The starting design was a 70-residue minibinder of three helices, directed against the small subunit of a phage terminase from Bacillota. It had no well-defined position on the target. All structures and outcomes described here were computed, and none was measured.

Target sequence: MTSAKKIKESLIKQLENKGADVDHFLSLVDDYVWYFQQEKAMQEDIKIRGHSYKTKSASGYPINKENPSVKNAIMYNKQKLAILKELGLTTENVISDDDDEL

Starting design: MSIEEMIEIFEEFAKNLTIPQLKQAVEQHKSRIASVSDDSEGNRDYKESLRRMIEIAEKIIKEKEAEENS

In silico complex, binder last:
């Protein structure tokens, strides 16, 4: 079972347990999984090219350039978290699943 | 959670995506719209957010395609 399937099953089970497994929430679970897969793709590019790599500025000076996949992975992660907040869920392995703070 | 916040996040990272990634996002969002009914306000609001994200992505695709073809 892939990580994406495990995540989807966990989120769906959490929704079922709350009685909140309605259409648009289930669709948001699919959206979460999609963003997760995109984040993973960016992380794989980081493994290949690194967090930064040497290149040259327009003037020809050596510079370090941040891999754009670093920022993209952060942005995909932000979207995943926004979805979790909309659903009122946590990932199953998140230590803090304390709803009493709300 | 504000739909505007989700759309703002999407627009910011979509500018950094490649055309294939943007097209994949468009197809994913279209598929989601087709699968969700209009039977509730939650469904309708969700589908509207997806339509707005598709419009953003299609605008960016058009801009990037023009750059590649110039």
């Amino acid at each position: 079972m892939t990580s994406a399937k495990k995540i989807k099953e966990s989120l769906i089970k959490q929704l079922e347990n709350k009685g909140a497994d309605v259409d648009h929430f289930l669709s948001l679970v699919d959206d979460y999984v999609w963003y997760f897969q995109q984040e993973k793709a960016m992380q794989e590019d980081i493994k290949i090219r690194g967090h930064s790599y040497k290149t040259k500025s327009a003037s020809g000076y050596p510079i370090n350039k941040e891999n754009p996949s670093v920022k993209n992975a952060i942005m995909y992660n932000k979207q995943k978290l926004a979805i979790l907040k909309e659903l009122g869920l946590t990932t199953e392995n998140v230590i803090s699943d304390d709803d009493d703070e709300l | 959670m504000s739909i505007e916040e989700m759309i703002e996040i999407f627009e910011e990272f979509a500018k950094n995506l490649t055309i294939p990634q943007l097209k994949q996002a468009v197809e994913q969002h279209k598929s989601r719209i087709a699968s969700v009914s209009d039977d509730s306000e939650g469904n309708r609001d969700y589908k509207e957010s997806l339509r707005r994200m598709i419009e953003i992505a299609e605008k960016i695709i058009k801009e990037k395609e023009a750059e590649e073809n110039s």

## Mutant 1: position 10

The first edit, Phe10→Leu, shortened a helix 1 side chain that had no reliable target contacts. The predicted outcome was a loss of binding. The mutant also failed to settle on the target, so contacts could not explain the difference, and the starting design remained the baseline.

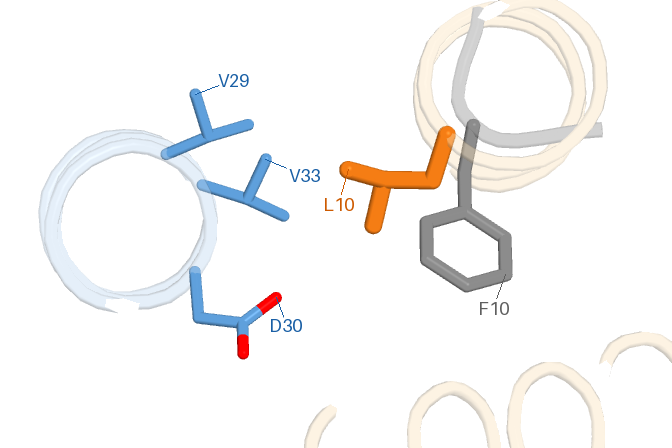
Phe10→Leu near target Val29, Asp30 and Val33, with the old binder laid onto the new pose, the old side chain gray, the new one orange and target residues blue. The close-ups each come from a single predicted structure, whose polar contacts are dashed; the text goes by what most predictions agree on, which may be fewer bonds.

## Mutant 2: position 28

Gln28→His altered a helix 2 residue that likewise had no established partner. The mutant was predicted to outbind the baseline by a wide margin and took its place. The binder now had a defined pose, in which His28 hydrogen-bonded to target Asp31 and packed against target Trp34. An imidazole offers both a hydrogen-bond donor and a flat ring, which probably suited this pairing of an acid and an aromatic.

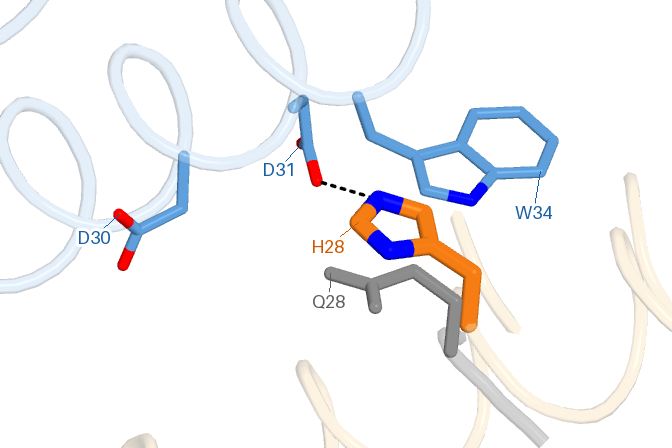
Gln28→His with target Asp30, Asp31 and Trp34.

## Mutant 3: positions 32 and 46

In Arg32→Glu + Tyr46→Phe, the helix 2 arginine had lain against target Asp30 and Asp31, forming a salt bridge with Asp30. The helix 3 tyrosine had packed on target His24, Ser27 and Leu28 and hydrogen-bonded to Ser27 and Asp31. Severe impairment of binding was predicted. Glu32 hydrogen-bonded to target Ser27 but brought negative charge close to Asp31, while Phe46 kept the packing without the hydrogen bonds. Helix 1 also lost its contacts with target Lys85 and Glu86. Charge repulsion and the missing hydroxyl may both have contributed.

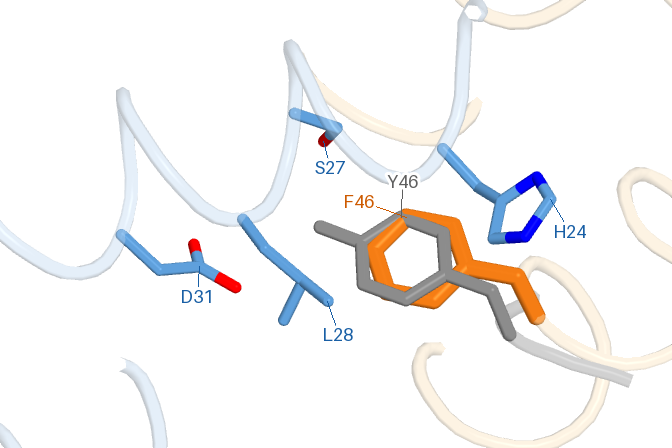
Tyr46→Phe with target His24, Ser27, Leu28 and Asp31.

## Mutant 4: positions 6 and 36

Met6→Phe + Val36→Tyr introduced two aromatic rings. Met6, in helix 1, had nestled among target Leu28, Ala82 and Ile83, with a backbone hydrogen bond to Gln79, whereas the loop residue Val36 only grazed target Ser27. The pair made for a much worse binder in the model. No defined pose survived. A rigid ring may have fitted poorly where flexible methionine had lain, although Tyr36 could also have been responsible.

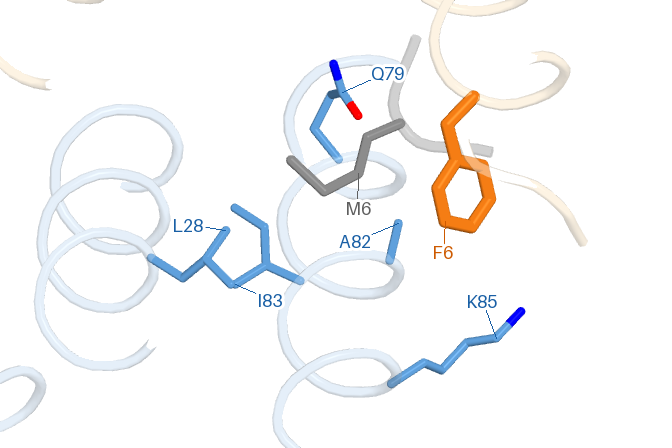
Met6→Phe laid onto the baseline pose, with target Leu28, Gln79, Ala82, Ile83 and Lys85.

## Mutant 5: positions 6 and 28

Met6→Trp + His28→Gly enlarged the side chain facing target Leu28, Ala82 and Ile83 and removed the one touching target Asp31 and Trp34. Modeling suggested that the binder lost much of its affinity. Its placement again became uncertain. Losing the histidine that had established the pose might have sufficed, and the bulky indole may have added crowding.

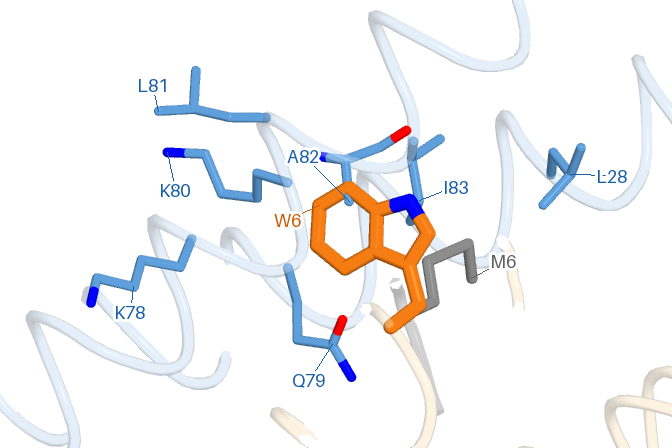
Met6→Trp laid onto the baseline pose, with target residues including Leu28, Gln79, Ala82 and Ile83.

## Mutant 6: positions 10 and 42

Phe10→Tyr + Gly42→Ala changed two marginal residues, which brushed target Gln79 from helix 1 and target His24 from helix 3, respectively. Predicted recognition of the target was poorer. Tyr10 stayed marginal and Ala42 packed on His24, but binder Ser2, Glu5 and Met6 lost contacts with target Glu86, Lys85 and Leu28, respectively. Either addition may have nudged helix 1 out of position.

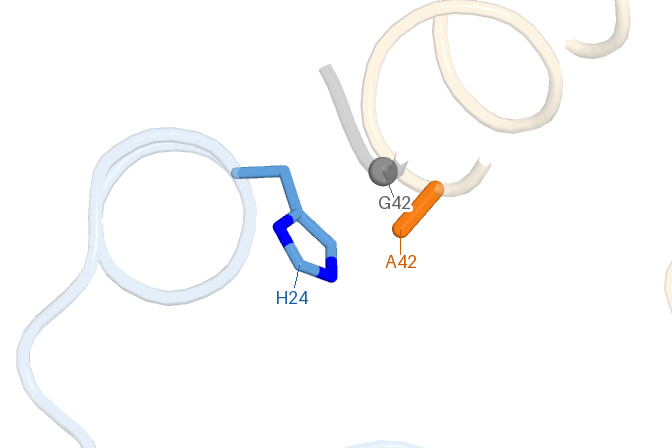
Gly42→Ala with target His24.

## Mutant 7: positions 5 and 32

Glu5→Phe + Arg32→Lys replaced two salt-bridging residues. Glu5, in helix 1, had paired with target Lys85 and packed on Ala82, and Arg32 had paired with target Asp30. The computed outcome was weaker binding. Phe5 kept only the packing. Lys32 preserved its bridge but rested on target Ser27 instead of Asp30 and Asp31, and binder Tyr46 lost its hydrogen bond to Ser27. The missing acid and lysine's more limited hydrogen bonding were both plausible causes.

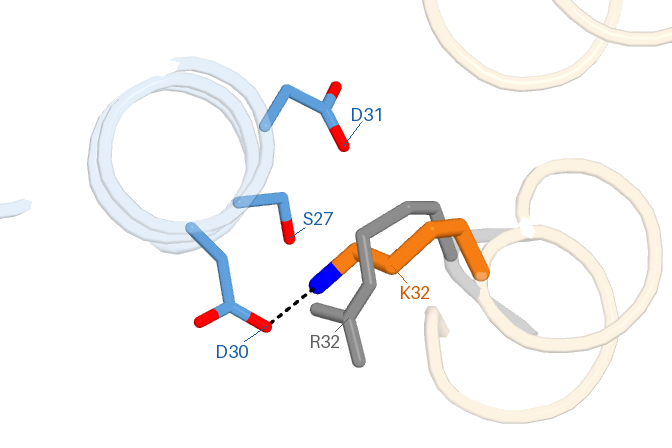
Arg32→Lys with target Ser27, Asp30 and Asp31.

## Mutant 8: positions 5 and 25

Glu5→Lys + Ala25→Ser reversed the charge facing target Lys85 and added a hydroxyl to a helix 2 residue lying on target Trp34. The mutant underperformed the baseline in the prediction. Lys5 found no stable partner, Ser25 hardly reached Trp34, and binder Gln24 also left that ring. Although binder Arg32 gained a bridge to target Asp31, this apparently did not offset the lost ion pair and packing.

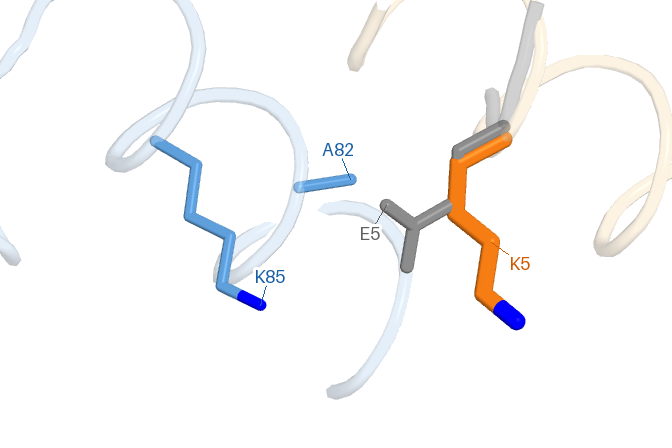
Glu5→Lys with target Ala82 and Lys85.

## Mutant 9: positions 6 and 37

Met6→Ser + Ser37→Thr put a small polar residue where methionine had met target Leu28, Ala82 and Ile83, and enlarged a loop residue that skimmed target Asp23. A steep decline in binding was predicted. The mutant had no dependable pose. Serine was probably too short and polar for this hydrophobic patch, though its effect was not separated from that of Thr37.

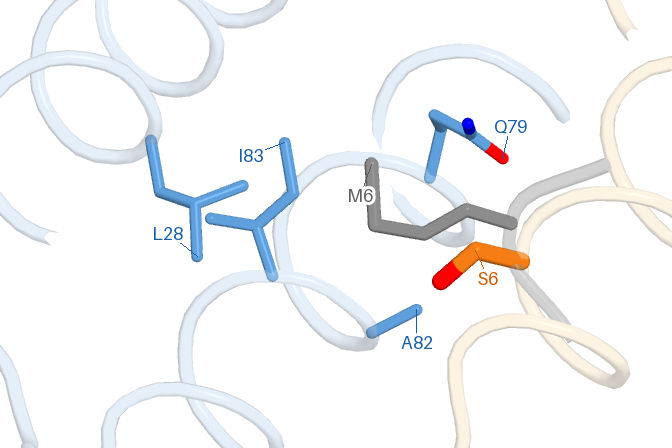
Met6→Ser with target Leu28, Gln79, Ala82 and Ile83.

## Mutant 10: positions 13 and 27

In Phe13→Ser + Glu27→Ala, the helix 1 phenylalanine had packed on target Met75, Tyr76 and Gln79, while the helix 2 glutamate had no persistent contact. The edits made for a better predicted binder, and both entered the baseline. Ser13 touched only Met75 and Ala27 remained free, so added contacts did not explain the gain. A smaller residue may have let helix 1 settle more comfortably, or removing an acid may have eased repulsion from the target's aspartates.

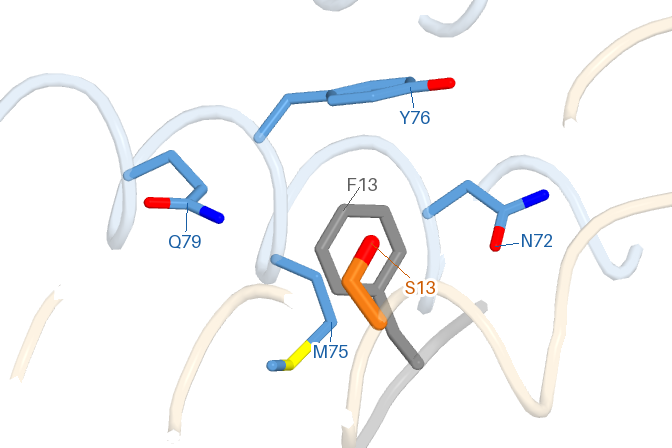
Phe13→Ser with target Asn72, Met75, Tyr76 and Gln79.

## Mutant 11: positions 9 and 42

Ile9→Gln + Gly42→Ser made two positions more polar. Ile9, in helix 1, had packed on target Lys78 and Gln79, and Gly42 had lain at the edge of target His24. Modeling suggested a large drop in affinity. Ser42 hydrogen-bonded to His24, but Gln9 only skimmed its neighbors, and helix 1 lost contacts with target Leu28, Lys85 and Glu86. Those same losses had accompanied Ala42, hinting that a side chain there displaced the binder.

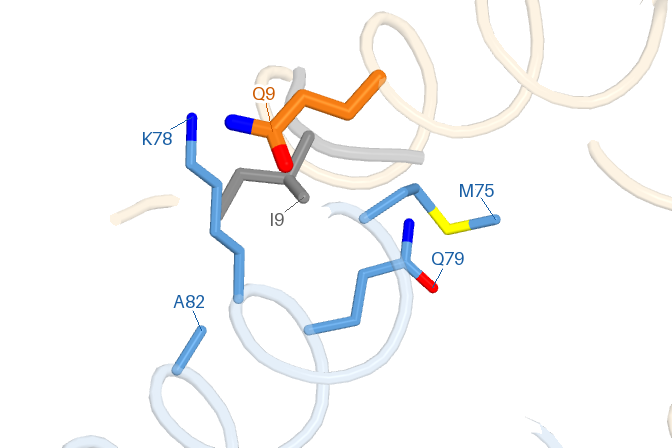
Ile9→Gln with target Met75, Lys78, Gln79 and Ala82.

## Mutant 12: positions 6 and 32

Met6→Phe + Arg32→Leu changed the methionine on the target's hydrophobic patch and the arginine that now bonded to target Ser27 as well as Asp30. Computed recognition was far poorer. Phe6 rested on target Gln79 and Ala82 without reaching Leu28 or Ile83, and Leu32 merely packed on target Asp31. Helix 1 also released target Lys85 and Glu86. The ring seemed unable to follow methionine into the patch, and leucine could not pair with an acid.

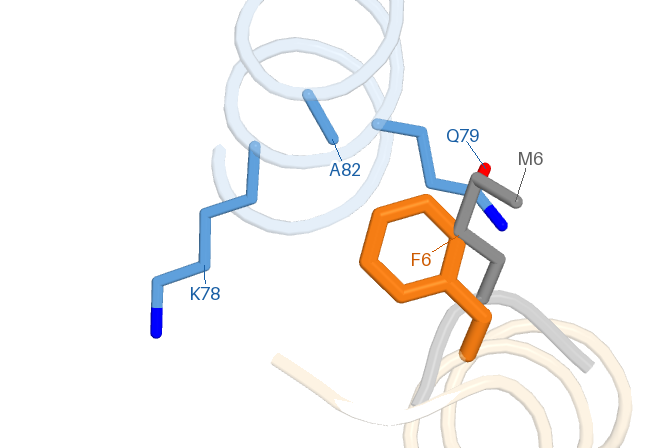
Met6→Phe, with the old binder laid onto the new pose, beside target Lys78, Gln79 and Ala82.

## Mutant 13: positions 9 and 17

Ile9→Leu + Leu17→Met were conservative edits to the residue on target Lys78 and Gln79 and to a loop residue in faint contact with target Asn72 and Tyr76. The predicted outcome was a large loss of binding. Met17 packed on Tyr76, but Leu9 retained only Lys78, and binder Ser2 left target Glu86. Isoleucine's branching may have mattered, although these modest changes did not fully explain the size of the loss.

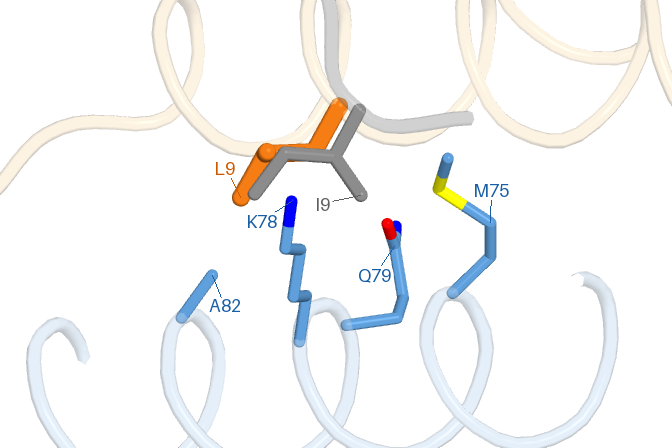
Ile9→Leu with target Met75, Lys78, Gln79 and Ala82.

## Mutant 14: positions 13 and 46

Ser13→Tyr + Tyr46→Ala enlarged the residue on target Met75 and truncated the one spanning target His24, Ser27, Leu28 and Asp31. The mutant was expected to bind less well than the baseline. Tyr13 hydrogen-bonded to target Tyr35 and packed on Met75, Tyr76 and Gln79, but Ala46 kept only His24, and binder Arg32 switched its bridge from target Asp30 to Asp31. The new contacts apparently could not replace those of Tyr46, or bulk at position 13 carried its own cost.

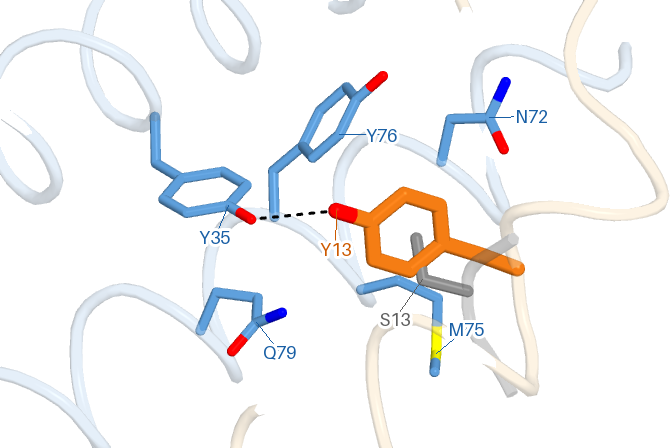
Ser13→Tyr with target Tyr35, Asn72, Met75, Tyr76 and Gln79.

## Mutant 15: positions 3 and 13

Ile3→Val + Ser13→Phe shortened a helix 1 residue packed on target Glu86 and restored the original ring beside target Met75. Binding was impaired in the model. Val3 scarcely reached Glu86, Phe13 packed on Met75 and Tyr76, and binder Arg32 lost its hydrogen bond to target Ser27. This was consistent with a preference for a small residue at position 13, though the valine could also have accounted for it.

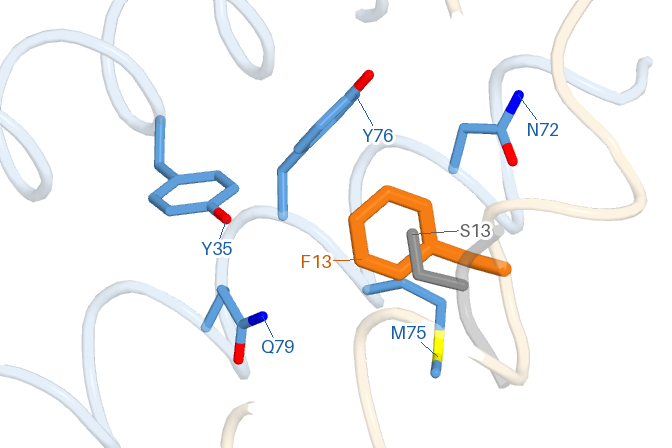
Ser13→Phe with target Tyr35, Asn72, Met75, Tyr76 and Gln79.

## Mutant 16: positions 24 and 29

Gln24→Ala + His29→Phe altered two helix 2 residues, the first packed on target Trp34 and the second just touching target Tyr35. The pair made for a better predicted binder and was kept. Ala24 and Phe29 each met those rings only lightly. Elsewhere, binder Leu17 gained packing on target Asn72 and Met75, while binder Glu12 left Met75. The benefit may therefore have been indirect, through helix stability or a small shift in seating.

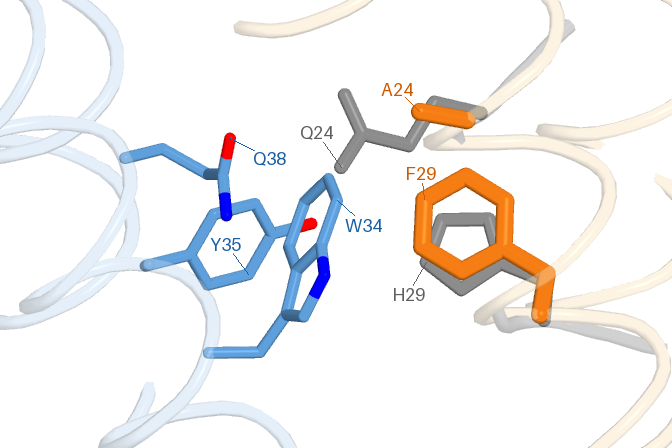
Gln24→Ala + His29→Phe with target Trp34, Tyr35 and Gln38.

## The final design and the target's preferences

The best design carried Phe13→Ser + Gln24→Ala + Glu27→Ala + Gln28→His + His29→Phe. It had a well-defined interface and was predicted to bind far better than the starting design.

Final design: MSIEEMIEIFEESAKNLTIPQLKAAVAHFKSRIASVSDDSEGNRDYKESLRRMIEIAEKIIKEKEAEENS

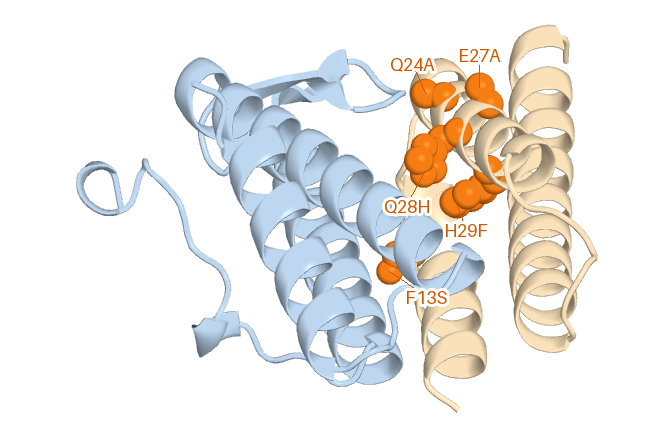
The final complex, with the target pale blue, the binder pale orange and side chains that differ from the start as orange spheres.

The predictions favored a binder that covered two helical stretches of the target. On the acidic stretch, they favored His28 against target Asp31 and Trp34, the only gain traced to a single edit. Beside it, they favored the positive Arg32 at target Asp30 and Ser27, and Tyr46, with its ring on target His24 and Leu28 and its hydroxyl available to Ser27 and Asp31.

Along the other stretch, they favored a flexible, hydrophobic Met6 reaching target Leu28, Ala82 and Ile83, and a branched Ile9 on target Met75, Lys78 and Gln79. Binder Ser2 and Ile3 on target Glu86, the acidic Glu5 opposite target Lys85, and Leu17 on target Asn72, Met75 and Tyr76 held the two ends, with a small Ser13 between Ile9 and Leu17.

Most of these preferences were inferred from paired edits. With that caution, the predictions argued against aromatic or small polar residues at binder position 6, removal of the native charges at 5 and 32, loss of the tyrosine at 46, and added bulk at 13 or 42. Extra local contacts were no guarantee of better predicted binding, particularly when helix 1 lost its hold on target Lys85 and Glu86.